# Mutating a minibinder against an NAD-dependent protein deacylase

The target is an NAD-dependent protein deacylase, an enzyme that removes acyl groups from lysine side chains. The binder is a helical miniprotein of 66 residues.

Target sequence: MNRKEELVKEVVELIKQGGIVAFTGAGISVESGIPPFRGAKGLWTKYNPEEYAYIETFIKNPEKVWMMLREMYQCFKEAKPNPAHLVLAELENRGYLEAVITQNIDNLHQKAGSKKVIELHGSGESLVCLNCGKKYRFTEEFLKMFPCPKCEKCGKALKPEIVFFGEPLPEEALNQAFELIKRCKALIIIGTSGVVYPAAYLPYEAKRSGAKIIEVNPEESAYTESITDYFFKERAGEFFEEFKRFLEG

Starting binder sequence: MEKIVEILSKKYGLDKETLKLMIEGFVNYQIKHYGVSYKEALKNFVYYFHRNGIDKELVKDIEKLI

Folding the sequences together gives this model.
């Protein structure tokens, strides 16, 4: 058994003790066909974050932002859970994993069968009118509305209930995340560079509270040389395929 | 960096040692992946520290220290 396999076995035994929380970012969903919004090569090469992902831009020019949002929804439509999502759901089902805390808005944890998913950056499954507060469940019919989806009550542009830069994180989601983080025995960080605050703070609080930090990422992150106890430099789906074999055997 | 840690710790009630780890991790990541200077990485950390919006006065105060 090589050194990597010994580390995977050690992590499997740690996880089987229970009290595990997953902390996920865009990288967990790359193998599902959703490119990360962050990175050196810029999954934002088509849509500059300074132009498209800020709440002020949506307020001033929602039609411009909806160009990006339409493409985002098409990616979500085609995406399927990968082994990382599926194994996290299985770990929850076996009672080892208490929850997934995610920065993602792609709904793939839920599609994989995860039941306790804390969405720090909201969800694209709901639209809201910022003027009157009326909420809509997202359907593909909204993507046919040009120049953008409009509130039937107010006529104002509808916004997905995702968190843009400059918007507060959902208070209930953040409070639930902090409670889990402070008591978890280990945190599995998957596919995040640790640079988008305030979400990026949570793994530091877990470490401060005594948790072991397990990291799966094809690249080093802001966490890797700072707080990470076990680092696996791999794509998430690839790692969890191997992890599953050790979990079974 | 010590003055920045003091300011942010007081502003947000965060543990100073944890905040130092956060800043160091972010700064090292910025330098390694984007090739920016230490000072620029610090400015970026302060600028993007809270997604809830940018405290323009806090940013200005900290930039004077960089």
């Amino acid at each position: 058994m090589n050194r990597k396999e010994e580390l995977v076995k050690e992590v499997v035994e740690l996880i089987k003790q229970g009290g595990i929380v997953a902390f996920t970012g865009a990288g967990i969903s790359v193998e599902s066909g959703i490119p990360p919004f962050r990175g050196a090569k810029g999954l934002w090469t088509k849509y500059n974050p300074e132009e498209y992902a800020y709440i002020e831009t949506f307020i001033k020019n929602p039609e411009k932002v909806w160009m990006m949002l339409r493409e985002m929804y098409q990616c979500f439509k085609e995406a399927k859970p990968n082994p990382a999502h599926l194994v996290l759901a299985e770990l929850e089902n076996r009672g080892y994993l208490e929850a997934v805390i995610t920065q993602n808005i792609d709904n793939l944890h839920q599609k994989a069968g995860s039941k306790k998913v804390i969405e720090l950056h909201g969800s694209g499954e709901s639209l809201v009118c910022l003027n009157c507060g009326k909420k809509y469940r997202f359907t593909e019919e909204f993507l046919k509305m040009f120049p953008c989806p409009k509130c039937e009550k107010c006529g104002k542009a509808l916004k997905p209930e995702i968190v843009f830069f400059g918007e507060p994180l959902p208070e209930e989601a953040l409070n639930q995340a902090f409670e889990l983080i402070k008591r978890c025995k280990a945190l599995i960080i998957i596919g995040t560079s640790g640079v988008v605050y305030p979400a990026a703070y949570l793994p530091y609080e877990a470490k401060r509270s005594g948790a072991k930090i397990i990291e799966v990422n094809p690249e080093e992150s802001a966490y890797t040389e700072s707080i990470t106890d076990y680092f696996f430099k791999e794509r998430a789906g690839e790692f969890f395929e191997e992890f599953k074999r050790f979990l079974e055997g | 960096m010590e003055k920045i840690v003091e300011i942010l710790s007081k502003k947000y009630g965060l543990d100073k040692e944890t905040l130092k780890l956060m800043i160091e991790g972010f700064v090292n990541y910025q330098i390694k992946h984007y090739g920016v200077s230490y000072k620029e990485a610090l400015k970026n950390f302060v600028y993007y520290f809270h997604r809830n919006g940018i405290d323009k006065e806090l940013v200005k105060d900290i930039e004077k220290l960089i």

The site spanned the target's loops around F165, V195 and E220 and a helical stretch bearing Y201, Y204 and R208. At the start, the binder's second helix lay across this surface, while its third helix and the following loop reached toward the target's Y197 and F165.

All structures and binding outcomes here were predicted by computer, and none was measured. Each step mutated the best binder so far, called the parent sequence, and was judged against it.

## Step 1: L21Q and F45Y

With L21Q in the second helix and F45Y in the third, the modelled interface deteriorated sharply. The binder's L21 had rested on the target's Y204, and F45 on the target's Y197, but the mutant could not be placed reliably. Both mutations added polarity to hydrophobic contacts, a plausible cost that cannot be assigned to either alone. The parent sequence was kept.

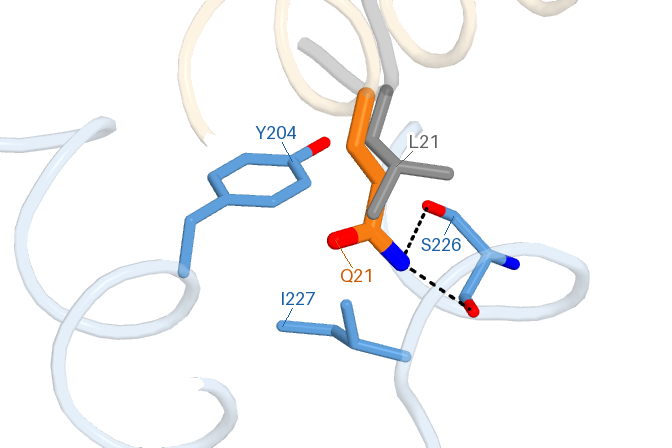
Close-up of L21Q with target residues Y204, S226 and I227, showing the old side chain in gray, the new one in orange and the target's residues in blue. In every panel, a dashed line is a polar contact in that particular model; the discussion ignores those that don't recur across predictions.

## Step 2: D15W and Y29Q

Combining D15W and Y29Q caused a large deterioration in the modelled interface. The binder's loop residue D15 had formed a salt bridge with the target's R208. Y29, in the second helix, had hydrogen-bonded to the target's S193 and lain against V195, S221 and A222. The mutant gave up both a charge and a well-placed ring, and with no dependable binding geometry to inspect, their effects could not be separated. Neither mutation was retained.

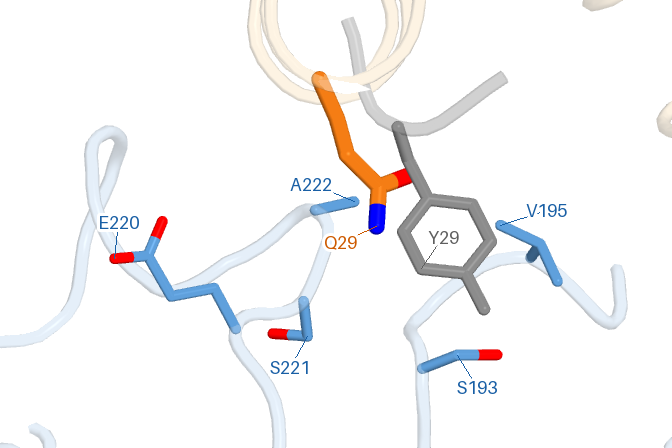
Close-up of Y29Q with target residues S193, V195, E220, S221 and A222.

## Step 3: L21F

The modelled interface deteriorated under L21F alone. Phenylalanine touched the target's Y204, as leucine had, so the contacts did not explain the loss. A rigid ring may have fitted this spot less comfortably. The parent sequence stayed unchanged.

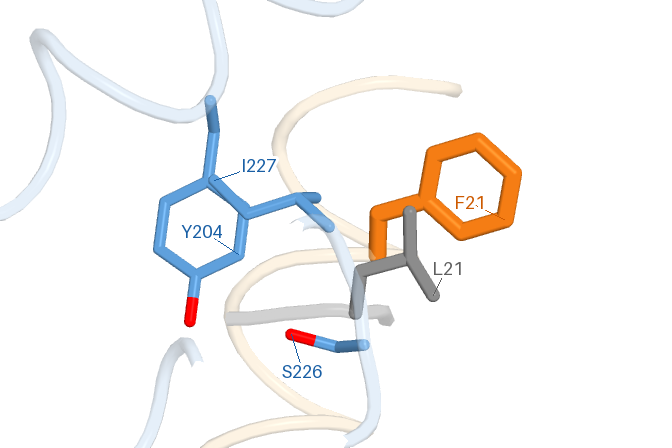
Close-up of L21F with target residues Y204, S226 and I227.

## Step 4: Y29Q and K32D

Y29Q and K32D, both in the second helix, made the modelled interface deteriorate. Glutamine still reached the target's S221 and A222 but lost S193 and V195. The binder's K32 had formed a salt bridge with the target's E220, whereas aspartate put a like charge beside it. Elsewhere, the binder's H33 gained a hydrogen bond to the target's E219, while D15 and T18 lost packing against the target's R208 and Y204, respectively. Repulsion and reduced coverage probably both contributed, and the pair was dropped.

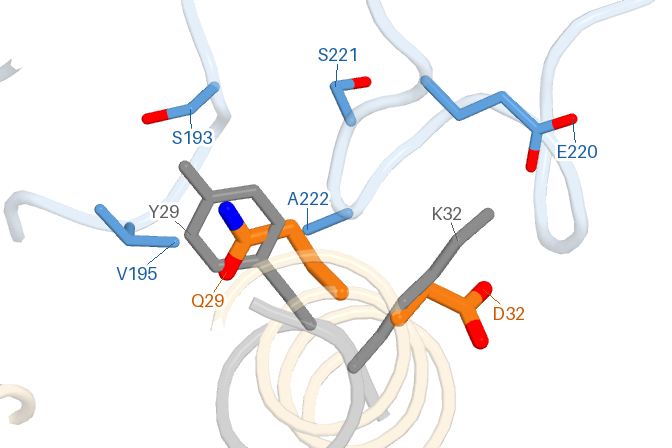
Close-up of Y29Q and K32D with target residues S193, V195, E220, S221 and A222.

## Step 5: G53N

G53N, in the loop after the third helix, improved the modelled interface. Glycine had only grazed the target's G166, and asparagine made no lasting contact. Its neighbour, the binder's N52, however, gained a hydrogen bond to the backbone of the target's F164 and a contact with L169. Replacing flexible glycine may have steadied the loop in a useful shape. This mutant became the parent sequence.

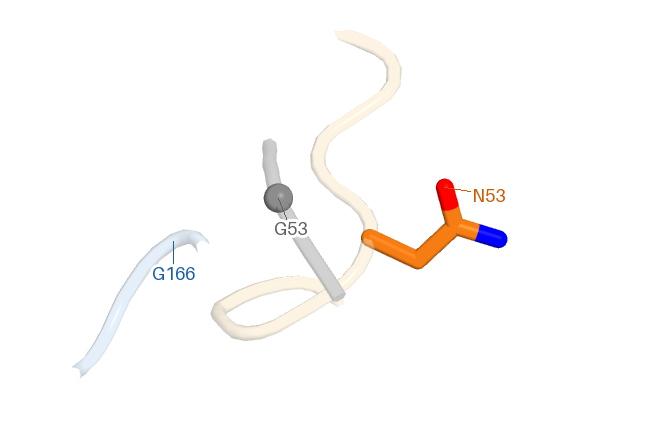
Close-up of G53N with target residue G166.

## Step 6: L21E and K32R

When L21E was paired with K32R, the modelled interface deteriorated. Arginine preserved the salt bridge to the target's E220. Glutamate still met the target's Y204, but a backbone hydrogen bond to S226, made by the binder's L21 in this parent sequence, disappeared. A carboxylate against an aromatic face seems the likelier liability, although it was not tested alone. Both mutations were discarded.

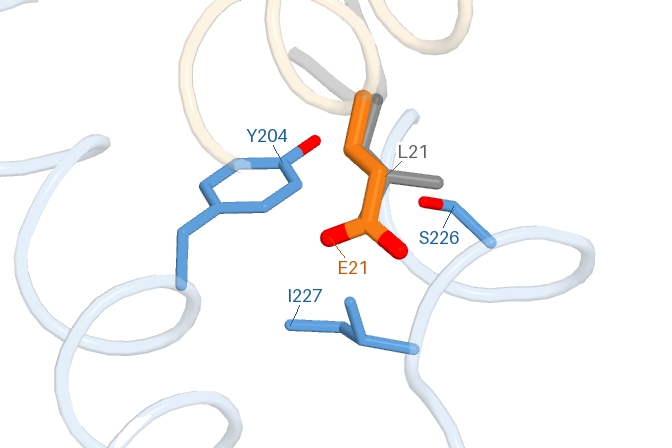
Close-up of L21E with target residues Y204, S226 and I227.

## Step 7: L21M

On its own, L21M led to a deterioration of the modelled interface. Methionine maintained contact with the target's Y204, but the backbone hydrogen bond to S226 was again absent. Even a swap between hydrophobic side chains may have shifted how the helix sat in this background. The parent sequence remained as it was.

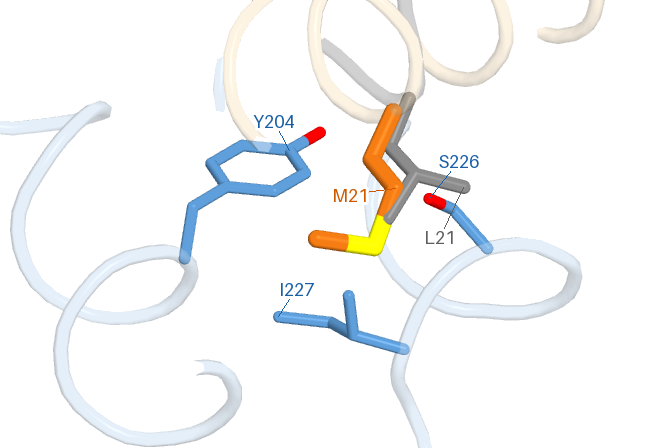
Close-up of L21M with target residues Y204, S226 and I227.

## Step 8: D15N and M22Y

The modelled interface improved with D15N and M22Y. In the second helix, M22 had nestled among the target's Y197, Y201 and Y204. Tyrosine kept those partners, reached A200 and hydrogen-bonded to the backbone of Y197, suiting an aromatic patch with exposed polar atoms. The binder's N15 stayed against the target's R208, now hydrogen-bonding to it, and added a bond from its own backbone to Y201.

Nearby, the binder's L14 gained the target's Y197, and T18 engaged the target's E205, although the binder's Y29 let go of S193 and V195. The gains apparently outweighed that loss. Neither mutation could claim sole credit, and both entered the parent sequence.

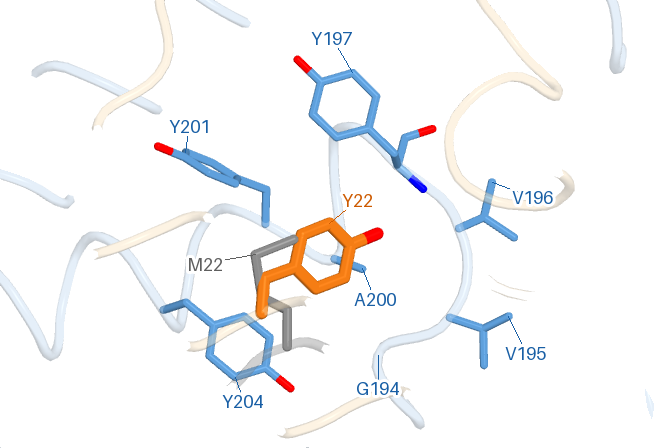
Close-up of M22Y with target residues G194, V195, V196, Y197, A200, Y201 and Y204.

## Step 9: Y12L and F49E

After Y12L in the first helix and F49E in the third, the modelled interface deteriorated greatly. Leucine packed against the target's Y197, which Y12 had only brushed. Glutamate kept F49's contact with Y197 and added a hydrogen bond to its backbone. Yet the binder's N15 and Y29 lost hydrogen bonds to the target's Y201 and E220, respectively, and Y48 left the target's V195. Burying a charge in place of a ring may have cost more than the new contacts returned, though the pair was not separated. It was not carried forward.

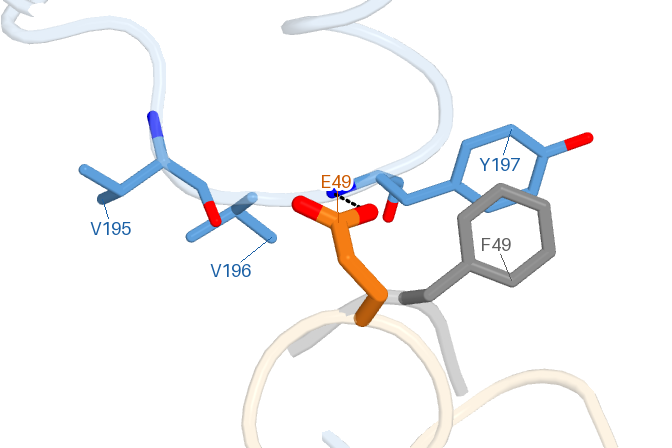
Close-up of F49E with target residues V195, V196 and Y197.

## Step 10: F26R and Y29A

A severe deterioration of the modelled interface followed F26R and Y29A. The binder's F26 had covered the target's V195, while Y29 had lain on S221 and A222 and hydrogen-bonded to the backbone of E220. No trustworthy placement emerged for the mutant. Stripping these rings from the second helix and offering valine a charged partner probably undermined the packing. The parent sequence stood.

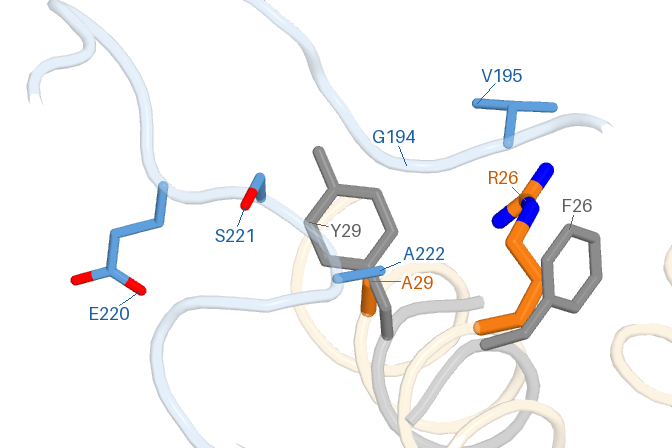
Close-up of F26R and Y29A with target residues G194, V195, E220, S221 and A222.

## Step 11: Y22F and G25M

With Y22F and G25M, the modelled interface deteriorated markedly. Phenylalanine retained tyrosine's packing partners but lacked the hydroxyl to bond with the backbone of the target's Y197. Methionine pressed against the target's Y204 and S226, which glycine had scarcely reached. The binder's Y29 regained the target's V195, but N15 lost its hydrogen bonds to Y201 and R208, and T18 its bond to E205. The missing hydroxyl, the added bulk or both may have displaced the second helix. Neither change was kept.

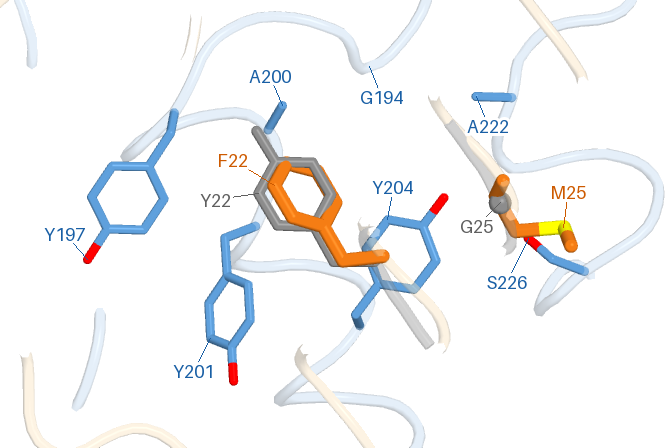
Close-up of Y22F and G25M with target residues G194, Y197, A200, Y201, Y204, A222 and S226.

## Step 12: T18H

T18H, early in the second helix, caused the modelled interface to deteriorate substantially. Threonine had fitted against the target's Y201, Y204 and E205, hydrogen-bonding to E205 and R208. Histidine kept the bond to E205 and touched Y201 and R208, but lost Y204 and the bond to R208. The binder's L21 picked up the target's R208 and I227, while N15 lost its hold on Y201 and R208. The larger side chain probably disturbed a tight polar network, and the parent sequence kept threonine.

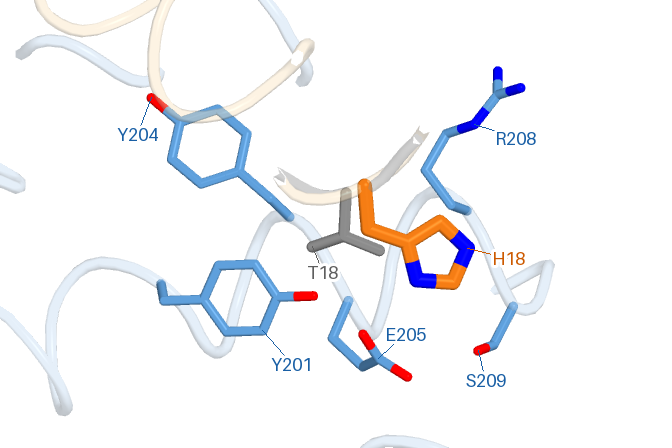
Close-up of T18H with target residues Y201, Y204, E205, R208 and S209.

## Step 13: L21M and N52Y

Together, L21M and N52Y improved the modelled interface greatly. The binder's loop residue N52 had touched the target's L169 and hydrogen-bonded to the backbones of F164 and E167. Tyrosine traded those bonds for broad packing against H121, V163, F164, F165, E167, L169, V196 and P198, a largely hydrophobic pocket suited to a ring. The binder's R51 also gained the target's V196, and methionine added the target's K207 to its contact with Y204.

Because L21M alone had been unfavorable in step 7, tyrosine was the likelier source of the gain, although the background had since changed. Both mutations joined the parent sequence.

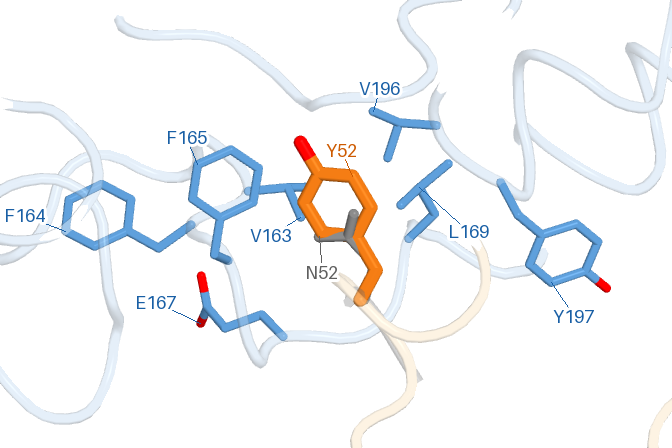
Close-up of N52Y with target residues V163, F164, F165, E167, L169, V196 and Y197.

## Step 14: N28K

N28K left the modelled interface essentially unchanged. Neither asparagine nor lysine at this second-helix position made sustained contact with the target, so the added charge presumably had little to act on. The parent sequence retained asparagine.

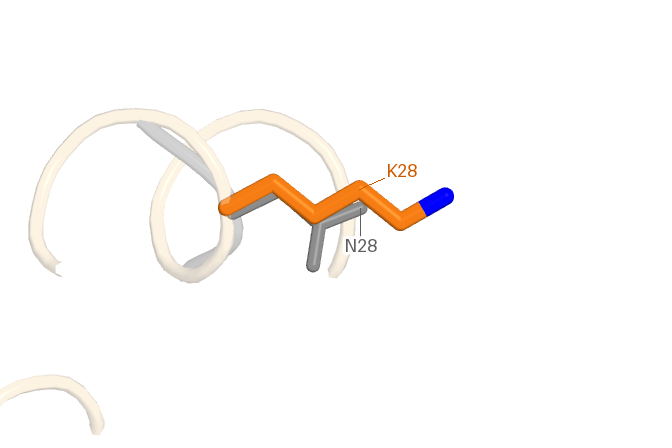
Close-up of N28K, with no target residue near enough to be drawn.

## Step 15: T18M

The modelled interface deteriorated steeply with T18M. Methionine lay against the target's Y201, Y204 and R208 but could not reproduce threonine's hydrogen bonds to E205 and R208. The binder's N15 also lost its bond to the target's Y201, E17 left R208, and M21 left K207. Taken with T18H, this suggested that the position needed a side chain both small and polar. The mutation was set aside.

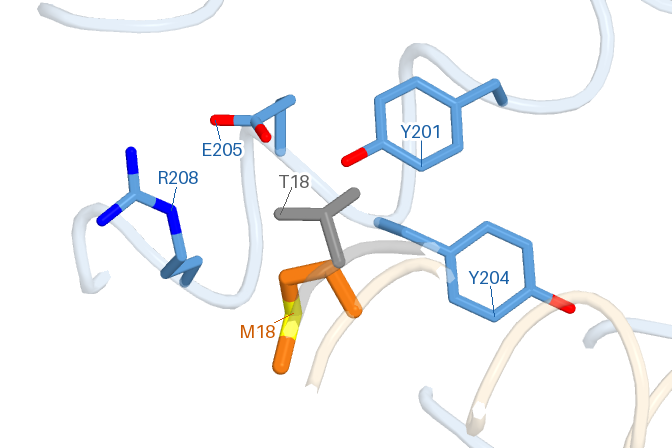
Close-up of T18M with target residues Y201, Y204, E205 and R208.

## Step 16: Y52V

Y52V brought a large deterioration in the modelled interface. Of tyrosine's packing partners, valine kept only the target's L169, although its backbone hydrogen-bonded to those of G166 and E167. The binder's R51 and I54 lost their backbone bond and packing, respectively, with the target's G166. Valine was probably too short to fill the pocket, implying that hydrophobicity alone was insufficient. The parent sequence kept tyrosine.

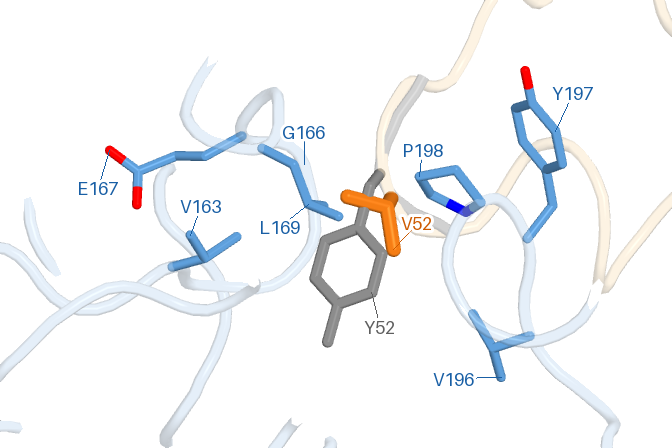
Close-up of Y52V with target residues V163, G166, E167, L169, V196, Y197 and P198.

## The resulting design

The best design came from step 13 and carried D15N, L21M, M22Y, N52Y and G53N. Its modelled interface was confidently predicted and greatly improved over the start.

Final binder sequence: MEKIVEILSKKYGLNKETLKMYIEGFVNYQIKHYGVSYKEALKNFVYYFHRYNIDKELVKDIEKLI

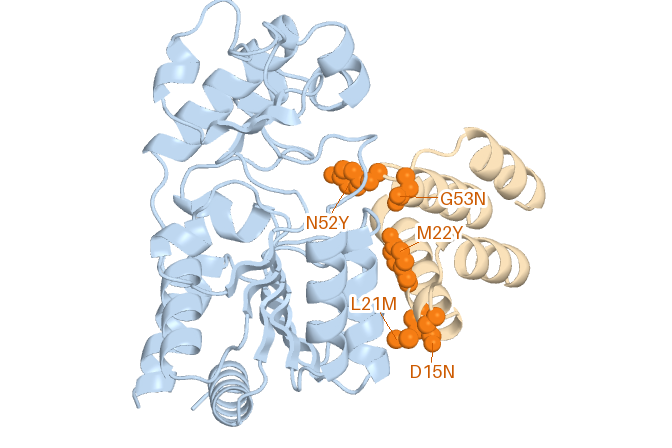
The whole final complex, with the target in pale blue, the binder in pale orange and side chains that differ from the start as orange spheres.

## What this target wants from a binder

The predictions favor a large aromatic side chain at binder position 52, filling the pocket around the target's F164, L169 and V196, with asparagine over glycine at position 53. They favor tyrosine at position 22, bonding to the target's backbone among Y197, Y201 and Y204, together with asparagine at 15. Position 18 appears to need a small polar side chain such as threonine to engage the target's E205 and R208.

On evidence from paired mutations, the predictions also favor keeping the binder's rings at 26, 29, 45 and 49, and a positive charge at 32 facing the target's E220. Position 21 suits leucine or, depending on context, methionine against the target's Y204. They disfavor bulk at 18, a short side chain at 52 and, less certainly, bulk at 25, charges on the hydrophobic contacts and an acid at 32.